# Side-chain chemistry at a binding site on a DjlA domain

A largely helical site that mixes nonpolar and charged side chains poses a problem of balance: a binder must cover the former without burying the latter unpaired. Here the target is a co-chaperone DjlA N-terminal domain-containing protein from Hirschia, and the partner is a 66-residue minibinder. All structures and binding effects described below are predicted by computation, and none is an experimental finding.

Target sequence: MLKSFLDRLNGQSPTAPDPTDERTAVAALLVNAARVDQDYTDTEKGLIEAILAHRYEMAPADAEALRLEGEEAEAAAVDNFRFGQVIRDSLPEPDRVPVVEALWSVVLSDETRDAQENEIVRRVVKILDIEPRESVLARQRVEAAMKG

Starting binder: MLSEIEKRIIELVKQKGDFKEQVKAFIKILKEYSKESGPGKNNFPFVIELYALYIRIKREFEKENQ

Folding the sequences together gives this model.
């Protein structure tokens, strides 16, 4: 399954799109955001699992499995561009904004803010062809939700 | 509703010592309240609000037990 996804991602197996490719790509982007210049902590793993479980209406064990698949995909990939392409090709524009919102939640879950983390979200926003204002609004919604 | 969710999260933190088991229990709470009063599956403010609350309660519990 993961091997087939990686082959399609790299253009080495031109088979029909797998419906699960979007899920793996989203998980990989979230893991990438959590790994950049910060410890990939249990707190961030738990958040990613909660996001995936909510987005895809899956049981806790399935969400953990998807996060682990995302870790393997992220580790095997050259960069995030291909993950963004999968999502862009799989989702209409309004449905891509929640992915950016989820990315902000992972980035902002660390008490220490990092310019590299902001840059990663900015690059994903560009790949997903989302207006920068939508990303700013998504960040603001996350910040408001975190204050509770 | 949020007051009730907070009480369940406090219980979760006190009774589930393993963080991994706490996350599983949190996800079950999240699913229960998402169906009744939460946002749609593509809008995450509800998830983030509850997770932030969980982390704050967990950190407070850890400080009081040091």

The binder docks mainly through its second and third helices. The second lies along target Gly46, Ala50 and Pro60, while the third runs from target Pro98 to Met146. Each variant is built on, and compared with, the best design so far, called the template.

## 1. Binder positions 23 and 44

This variant has asparagine in place of Val23, which rests on target Gly46, and valine in place of Phe44, which contacts target Ile51, His54, Arg55, Pro98 and Ala102. It is predicted to bind more tightly and becomes the template.

Asn23 hydrogen-bonds to target Glu49, and Val44 sits against target Pro98 and Glu101. Binder Leu30, Ser34 and Val47 gain contacts with target Ala50, His54 and Ile51, respectively. Removing the bulky ring may let the helices settle closer, although neither substitution is tested alone.

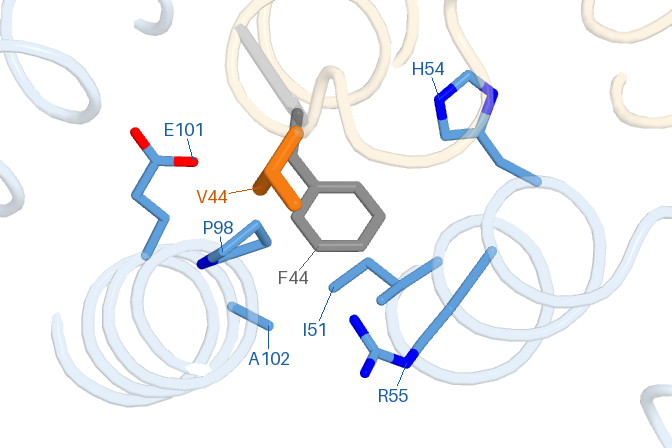
Valine (orange) in place of Phe44 (gray), with target residues including Ile51, His54, Pro98 and Glu101 in blue. Here and below, any dashes link polar atoms that lie close in one sampled model; the discussion ignores those that don't recur across predictions.

## 2. Binder position 52

Lysine is introduced in place of Ala52, which touches target Met146. The substitution appears neutral for predicted binding and is not retained.

Lys52 keeps that contact and hydrogen-bonds to the Met146 backbone, but binder Lys31 and Arg56 lose their bonds to the target backbone. Gains and losses plausibly cancel.

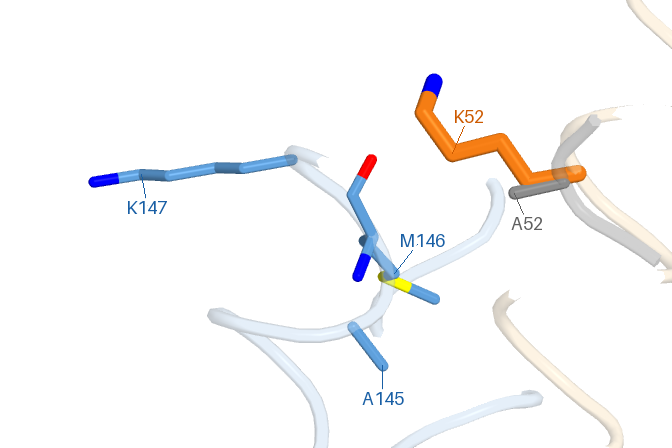
Lysine in place of Ala52, beside target Ala145, Met146 and Lys147.

## 3. Binder position 49

The binder receives phenylalanine in place of its Glu49, which lies against target Ala145. The target is predicted to be engaged as well as by the template, which stands.

The ring moves to target Gly148, at the end of the chain, where there is probably little surface to bury.

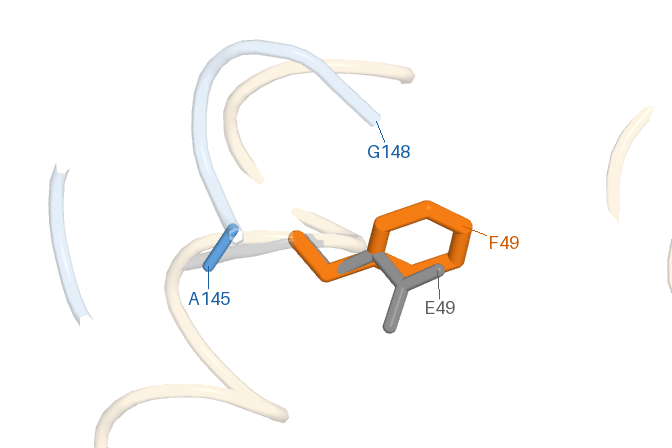
Phenylalanine in place of binder Glu49, near target Ala145 and Gly148.

## 4. Binder positions 24 and 30

Here leucine stands in place of Lys24, which contacts target Pro60, and asparagine in place of Leu30, which covers target Ala50. Predicted binding is looser, and both are discarded.

Leu24 still meets Pro60, whereas Asn30 leaves Ala50 to hydrogen-bond with target His54. Giving up nonpolar cover is a plausible cost, though the two effects cannot be separated.

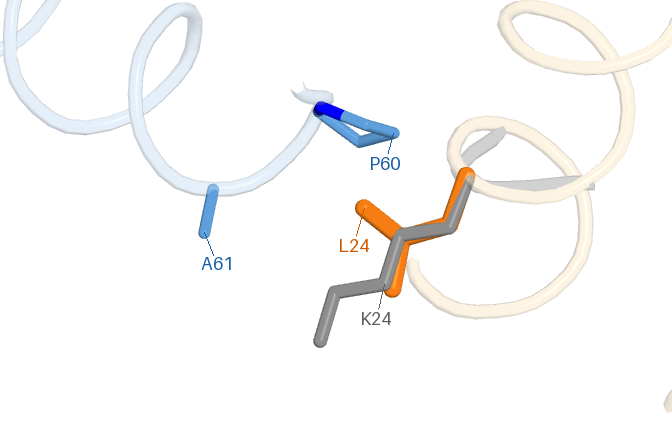
Leucine in place of Lys24, next to target Pro60 and Ala61.

## 5. Binder position 51

The substitution is phenylalanine in place of Tyr51, which lies over target Gly46 and Leu47 and hydrogen-bonds to the backbone of target Thr43 and Leu47. It seems to leave predicted binding unchanged, so tyrosine stays.

Phe51 cannot form those bonds but fits against all three residues. In this template, the ring alone apparently suffices.

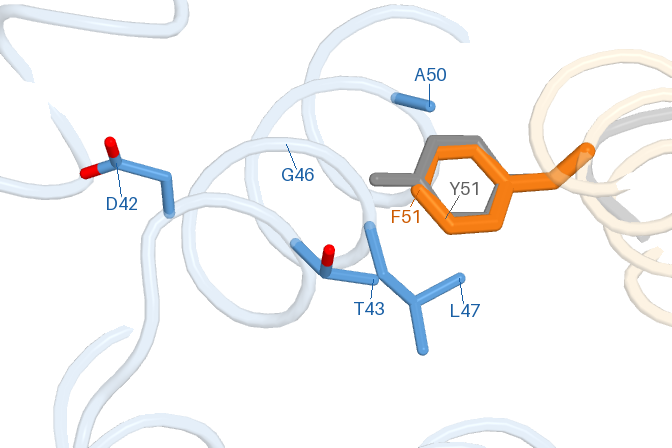
Phenylalanine in place of Tyr51, with target Thr43, Gly46 and Leu47.

## 6. Binder positions 49 and 51

This variant combines leucine in place of binder Glu49, the neighbour of target Ala145, with isoleucine in place of Tyr51, which spans target Thr43, Gly46 and Leu47. The target is predicted to be engaged far worse than by the template, and the pair is dropped.

No reliable binding mode emerges, so new contacts cannot be assigned. Because position 49 tolerates phenylalanine, suspicion falls on the isoleucine, which has neither a ring nor a hydroxyl, but it is not isolated.

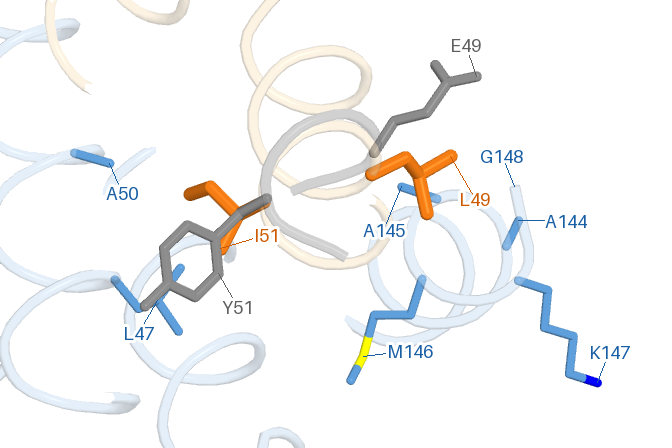
Isoleucine in place of Tyr51 and leucine in place of binder Glu49, overlaid on the earlier pose near target Leu47, Ala50 and Ala145.

## 7. Binder positions 19 and 56

Tyrosine appears in place of Phe19, which touches target Asp42 and Gly46, and lysine in place of Arg56, which hydrogen-bonds to the backbone of target Met146. Predicted affinity is on par with the template, which is kept.

Tyr19 retains only Asp42, and Lys56 finds no lasting partner. The arginine bond may contribute little, as is common where water competes.

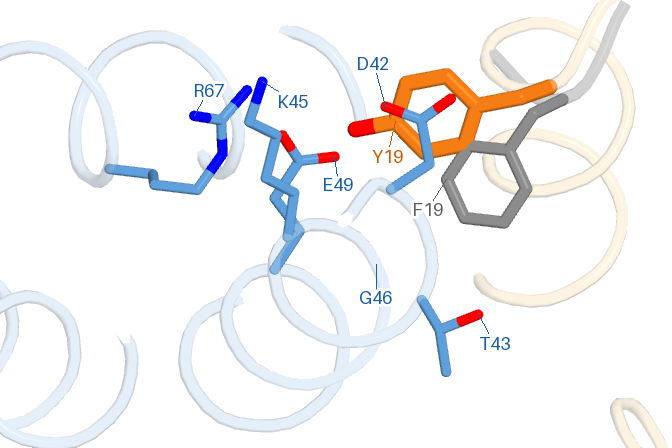
Tyrosine in place of Phe19, near target Asp42, Gly46 and Glu49.

## 8. Binder position 41

The loop between the two binding helices takes proline in place of Lys41, which only grazes target His54, Arg55 and Glu57. The change seems neutral for modelled binding and is set aside.

Pro41 leans on Arg55, while the backbone of binder Asn43 loses its hydrogen bond to His54, perhaps an even exchange.

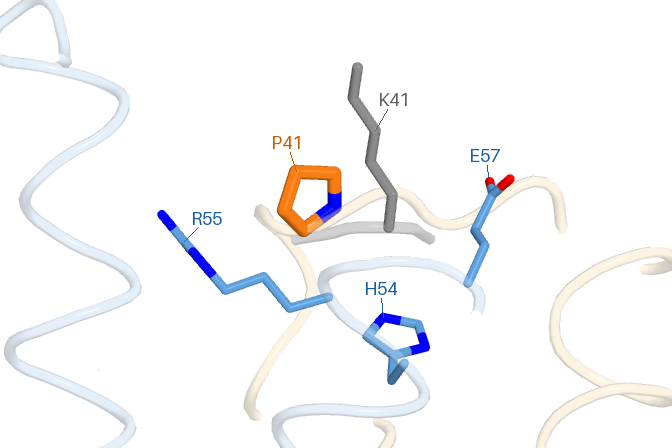
Proline in place of Lys41, with target His54, Arg55 and Glu57.

## 9. Binder position 44

Aspartate is tested in place of Val44, which rests on target Pro98 and Glu101. The target is predicted to be engaged less well, so valine remains.

The binder shifts, and Asp44 holds no stable contact. Binder Asn43 gains hydrogen bonds to Glu101 and the Pro98 backbone, but binder Ser34 loses its bond to target His54. A carboxylate is probably repelled by Glu101 and costly to desolvate against Pro98.

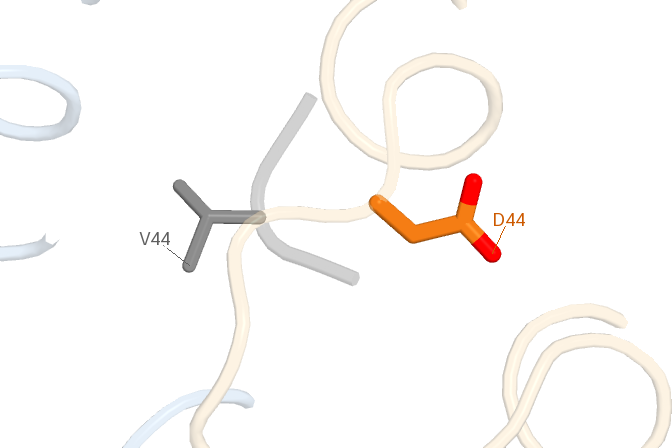
Aspartate in place of Val44, with the earlier binder overlaid on the new pose and no target residue close enough to draw.

## 10. Binder positions 34 and 48

The substitutions are threonine in place of Ser34, which hydrogen-bonds to target His54, and tyrosine in place of Ile48, which contacts target Ser105, Ala145 and Met146. The variant is expected to bind more loosely and is not adopted.

Thr34 touches His54 without the bond. Tyr48 reaches further, to target Leu47, Ser109 and Val142, yet binder Ala52 and Arg56 lose hold of Met146. The ring may wedge the helix away, although the lost serine bond could also matter.

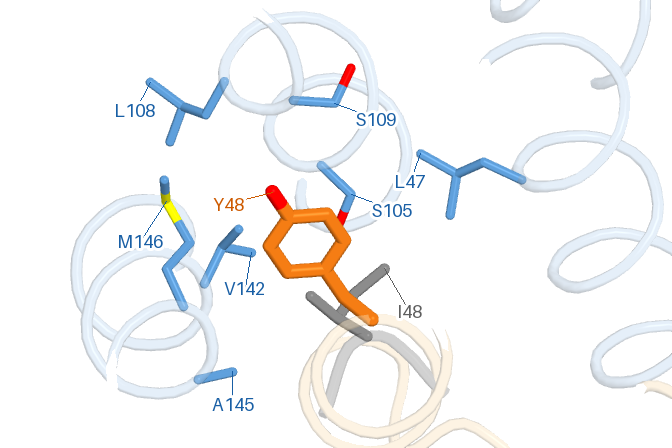
Tyrosine in place of Ile48, among target Leu47, Ser105, Ser109, Val142 and Met146.

## 11. Binder positions 24 and 52

This variant carries glutamine in place of Lys24, beside target Pro60, and proline in place of Ala52, beside target Met146. The pair appears to harm predicted binding severely and is rejected.

Gln24 preserves its contact, but Pro52 does not, and binder Leu30, Ser34 and Val44 lose contacts too. Proline lacks the amide hydrogen needed within a helix, so distortion of the third helix is the likelier, though unproven, cause.

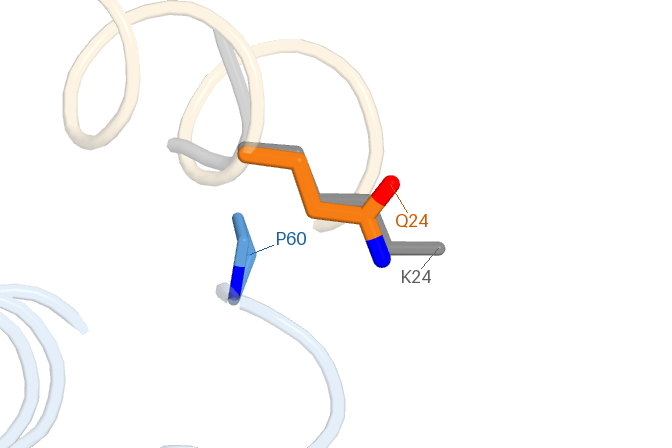
Glutamine in place of Lys24, next to target Pro60.

## 12. Binder positions 19 and 41

Tyrosine is used in place of both Phe19, which meets target Asp42 and Gly46, and Lys41, which brushes target His54, Arg55 and Glu57. The target is predicted to be engaged about equally well, and the template is unchanged.

Tyr19 again keeps only Asp42, and Tyr41 makes no persistent contact. Neither substitution seems to bury useful new surface.

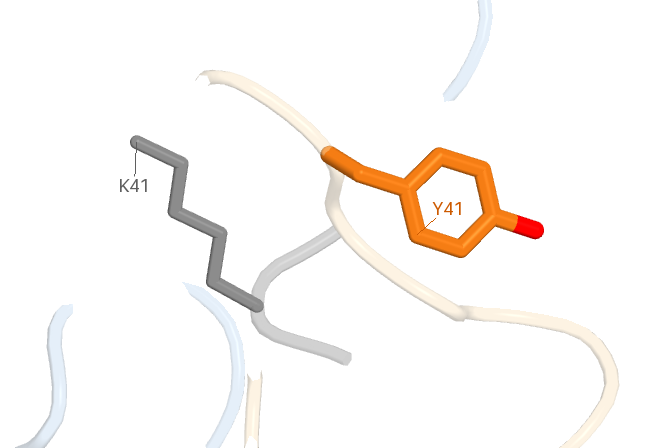
Tyrosine in place of Lys41, with the earlier binder overlaid on the new pose and no target residue within drawing range.

## 13. Binder position 39

Valine is introduced in place of Pro39, a loop residue with no regular target contact. The variant is predicted to bind more tightly and becomes the template.

Val39 itself only skims target His54. However, binder Lys41 now rests on target Arg55, binder Asn42 hydrogen-bonds to target Asp95, and binder Ile48 reaches target Ile51, while the Asn43 backbone bond to His54 is lost. The benefit is probably indirect, with the loop rearranging once freed from the proline ring.

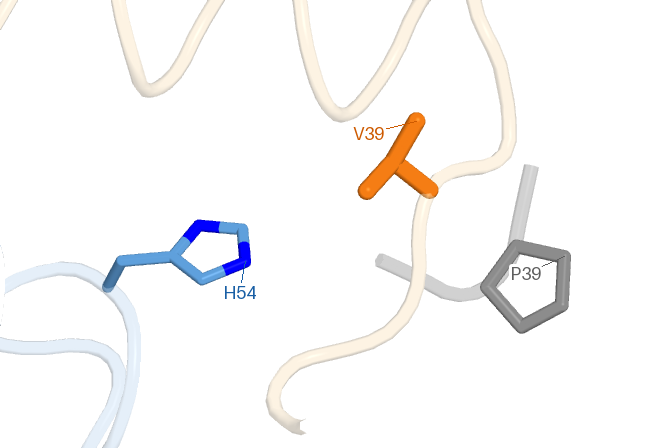
Valine in place of Pro39 near target His54, with the earlier binder overlaid on the new pose.

## 14. Binder positions 17 and 31

The variant has proline in place of Gly17, which has no consistent target contact, and leucine in place of Lys31, which lightly touches target Glu57, Met58 and Ala59. The pair looks neutral for predicted binding and is not carried forward.

Pro17 stays clear of the target. Leu31 settles on target His54, but binder Ile27 loses target Ala53, which may offset the gain.

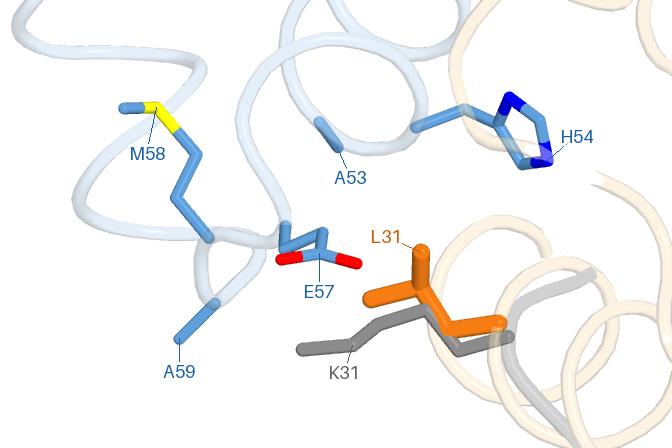
Leucine in place of Lys31, near target Ala53, His54 and Met58.

## 15. Binder positions 39 and 44

Glutamate stands in place of Val39, at the fringe of target His54, and leucine in place of Val44, which contacts target Pro98 and Glu101. The target is predicted to be engaged worse than by the template, so both valines stay.

Glu39 has no steady partner. Leu44 extends to target Ile51 and Ala102, as the original phenylalanine does, while binder Lys28, Leu30 and Lys41 lose contacts. Extra bulk may prop the surfaces apart, though the glutamate could also disturb the loop.

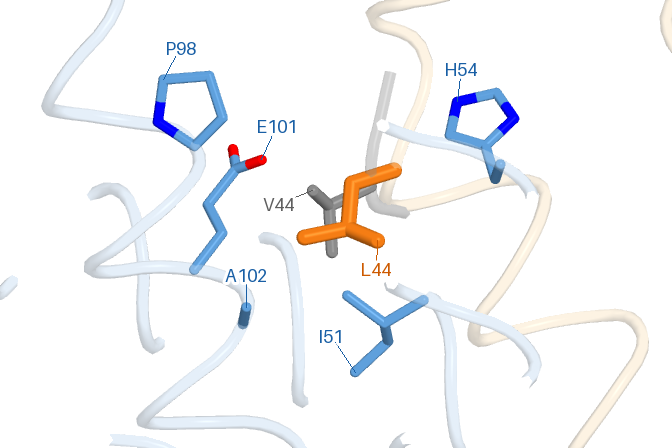
Leucine in place of Val44, among target Ile51, Pro98, Glu101 and Ala102.

## 16. Binder position 51

Phenylalanine in place of Tyr51 is now tested on the Val39 template, where the tyrosine still covers target Gly46 and Leu47 and bonds to the backbone of target Thr43 and Leu47. Predicted binding is far looser, and the substitution is rejected.

The complex has no dependable pose. The same substitution is neutral in variant 5, whose template differs only at position 39, and the contacts do not explain the contrast. Tolerance to losing the hydroxyl appears to depend on context.

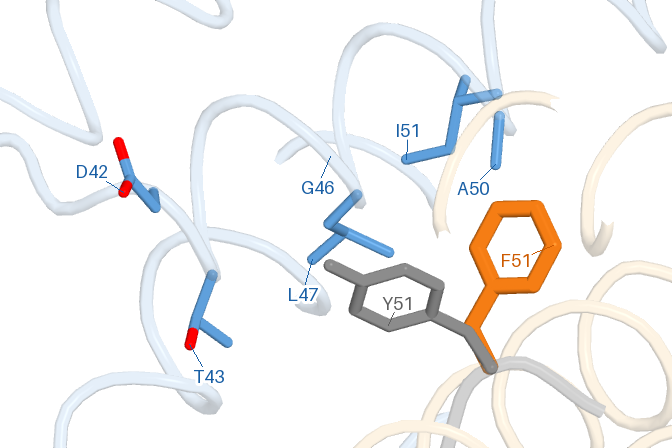
Phenylalanine in place of Tyr51, overlaid on the earlier pose beside target Thr43, Gly46 and Leu47.

## The resulting design and the demands of the site

The best design is variant 13, with asparagine in place of Val23, valine in place of Pro39 and valine in place of Phe44. It is predicted to bind far better than the starting binder, through a confidently modelled interface.

Final binder: MLSEIEKRIIELVKQKGDFKEQNKAFIKILKEYSKESGVGKNNVPFVIELYALYIRIKREFEKENQ

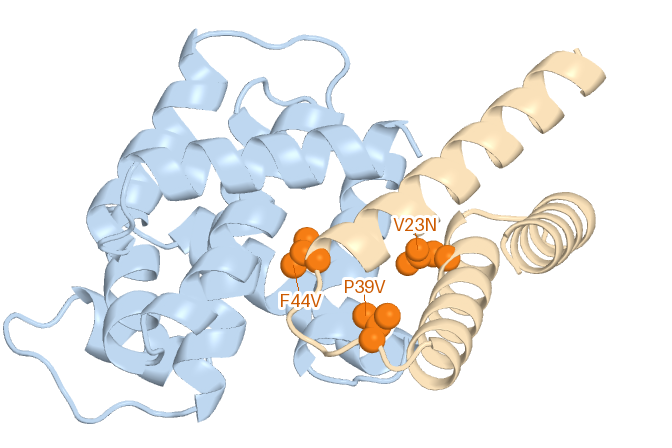
The final complex, with the target in pale blue, the binder in pale orange and the side chains that differ from the start as orange spheres.

The predictions favor a nonpolar centre, with binder Phe26, Ile27, Leu30 and Val47 around target Ala50; of these, only Leu30 is varied. They favor tyrosine at binder position 51, offering a ring to target Gly46 and Leu47 and a hydroxyl to the nearby backbone. A small nonpolar residue suits position 44, against target Pro98 and Glu101, and valine is preferred to proline at loop position 39. Isoleucine at 48, facing target Met146, is worth keeping. Asn23 arrives together with Val44 and has no firm contact in the final complex, so its own value is uncertain.

Binder positions 19, 31, 41, 49 and 56 accept some change without predicted gain. The clearest things to avoid are aspartate at 44 and loss of the Tyr51 hydroxyl in the final design. On the weaker evidence of paired substitutions, the predictions also disfavor bulkier residues at 44 and 48, asparagine at 30, isoleucine at 51 and proline at 52.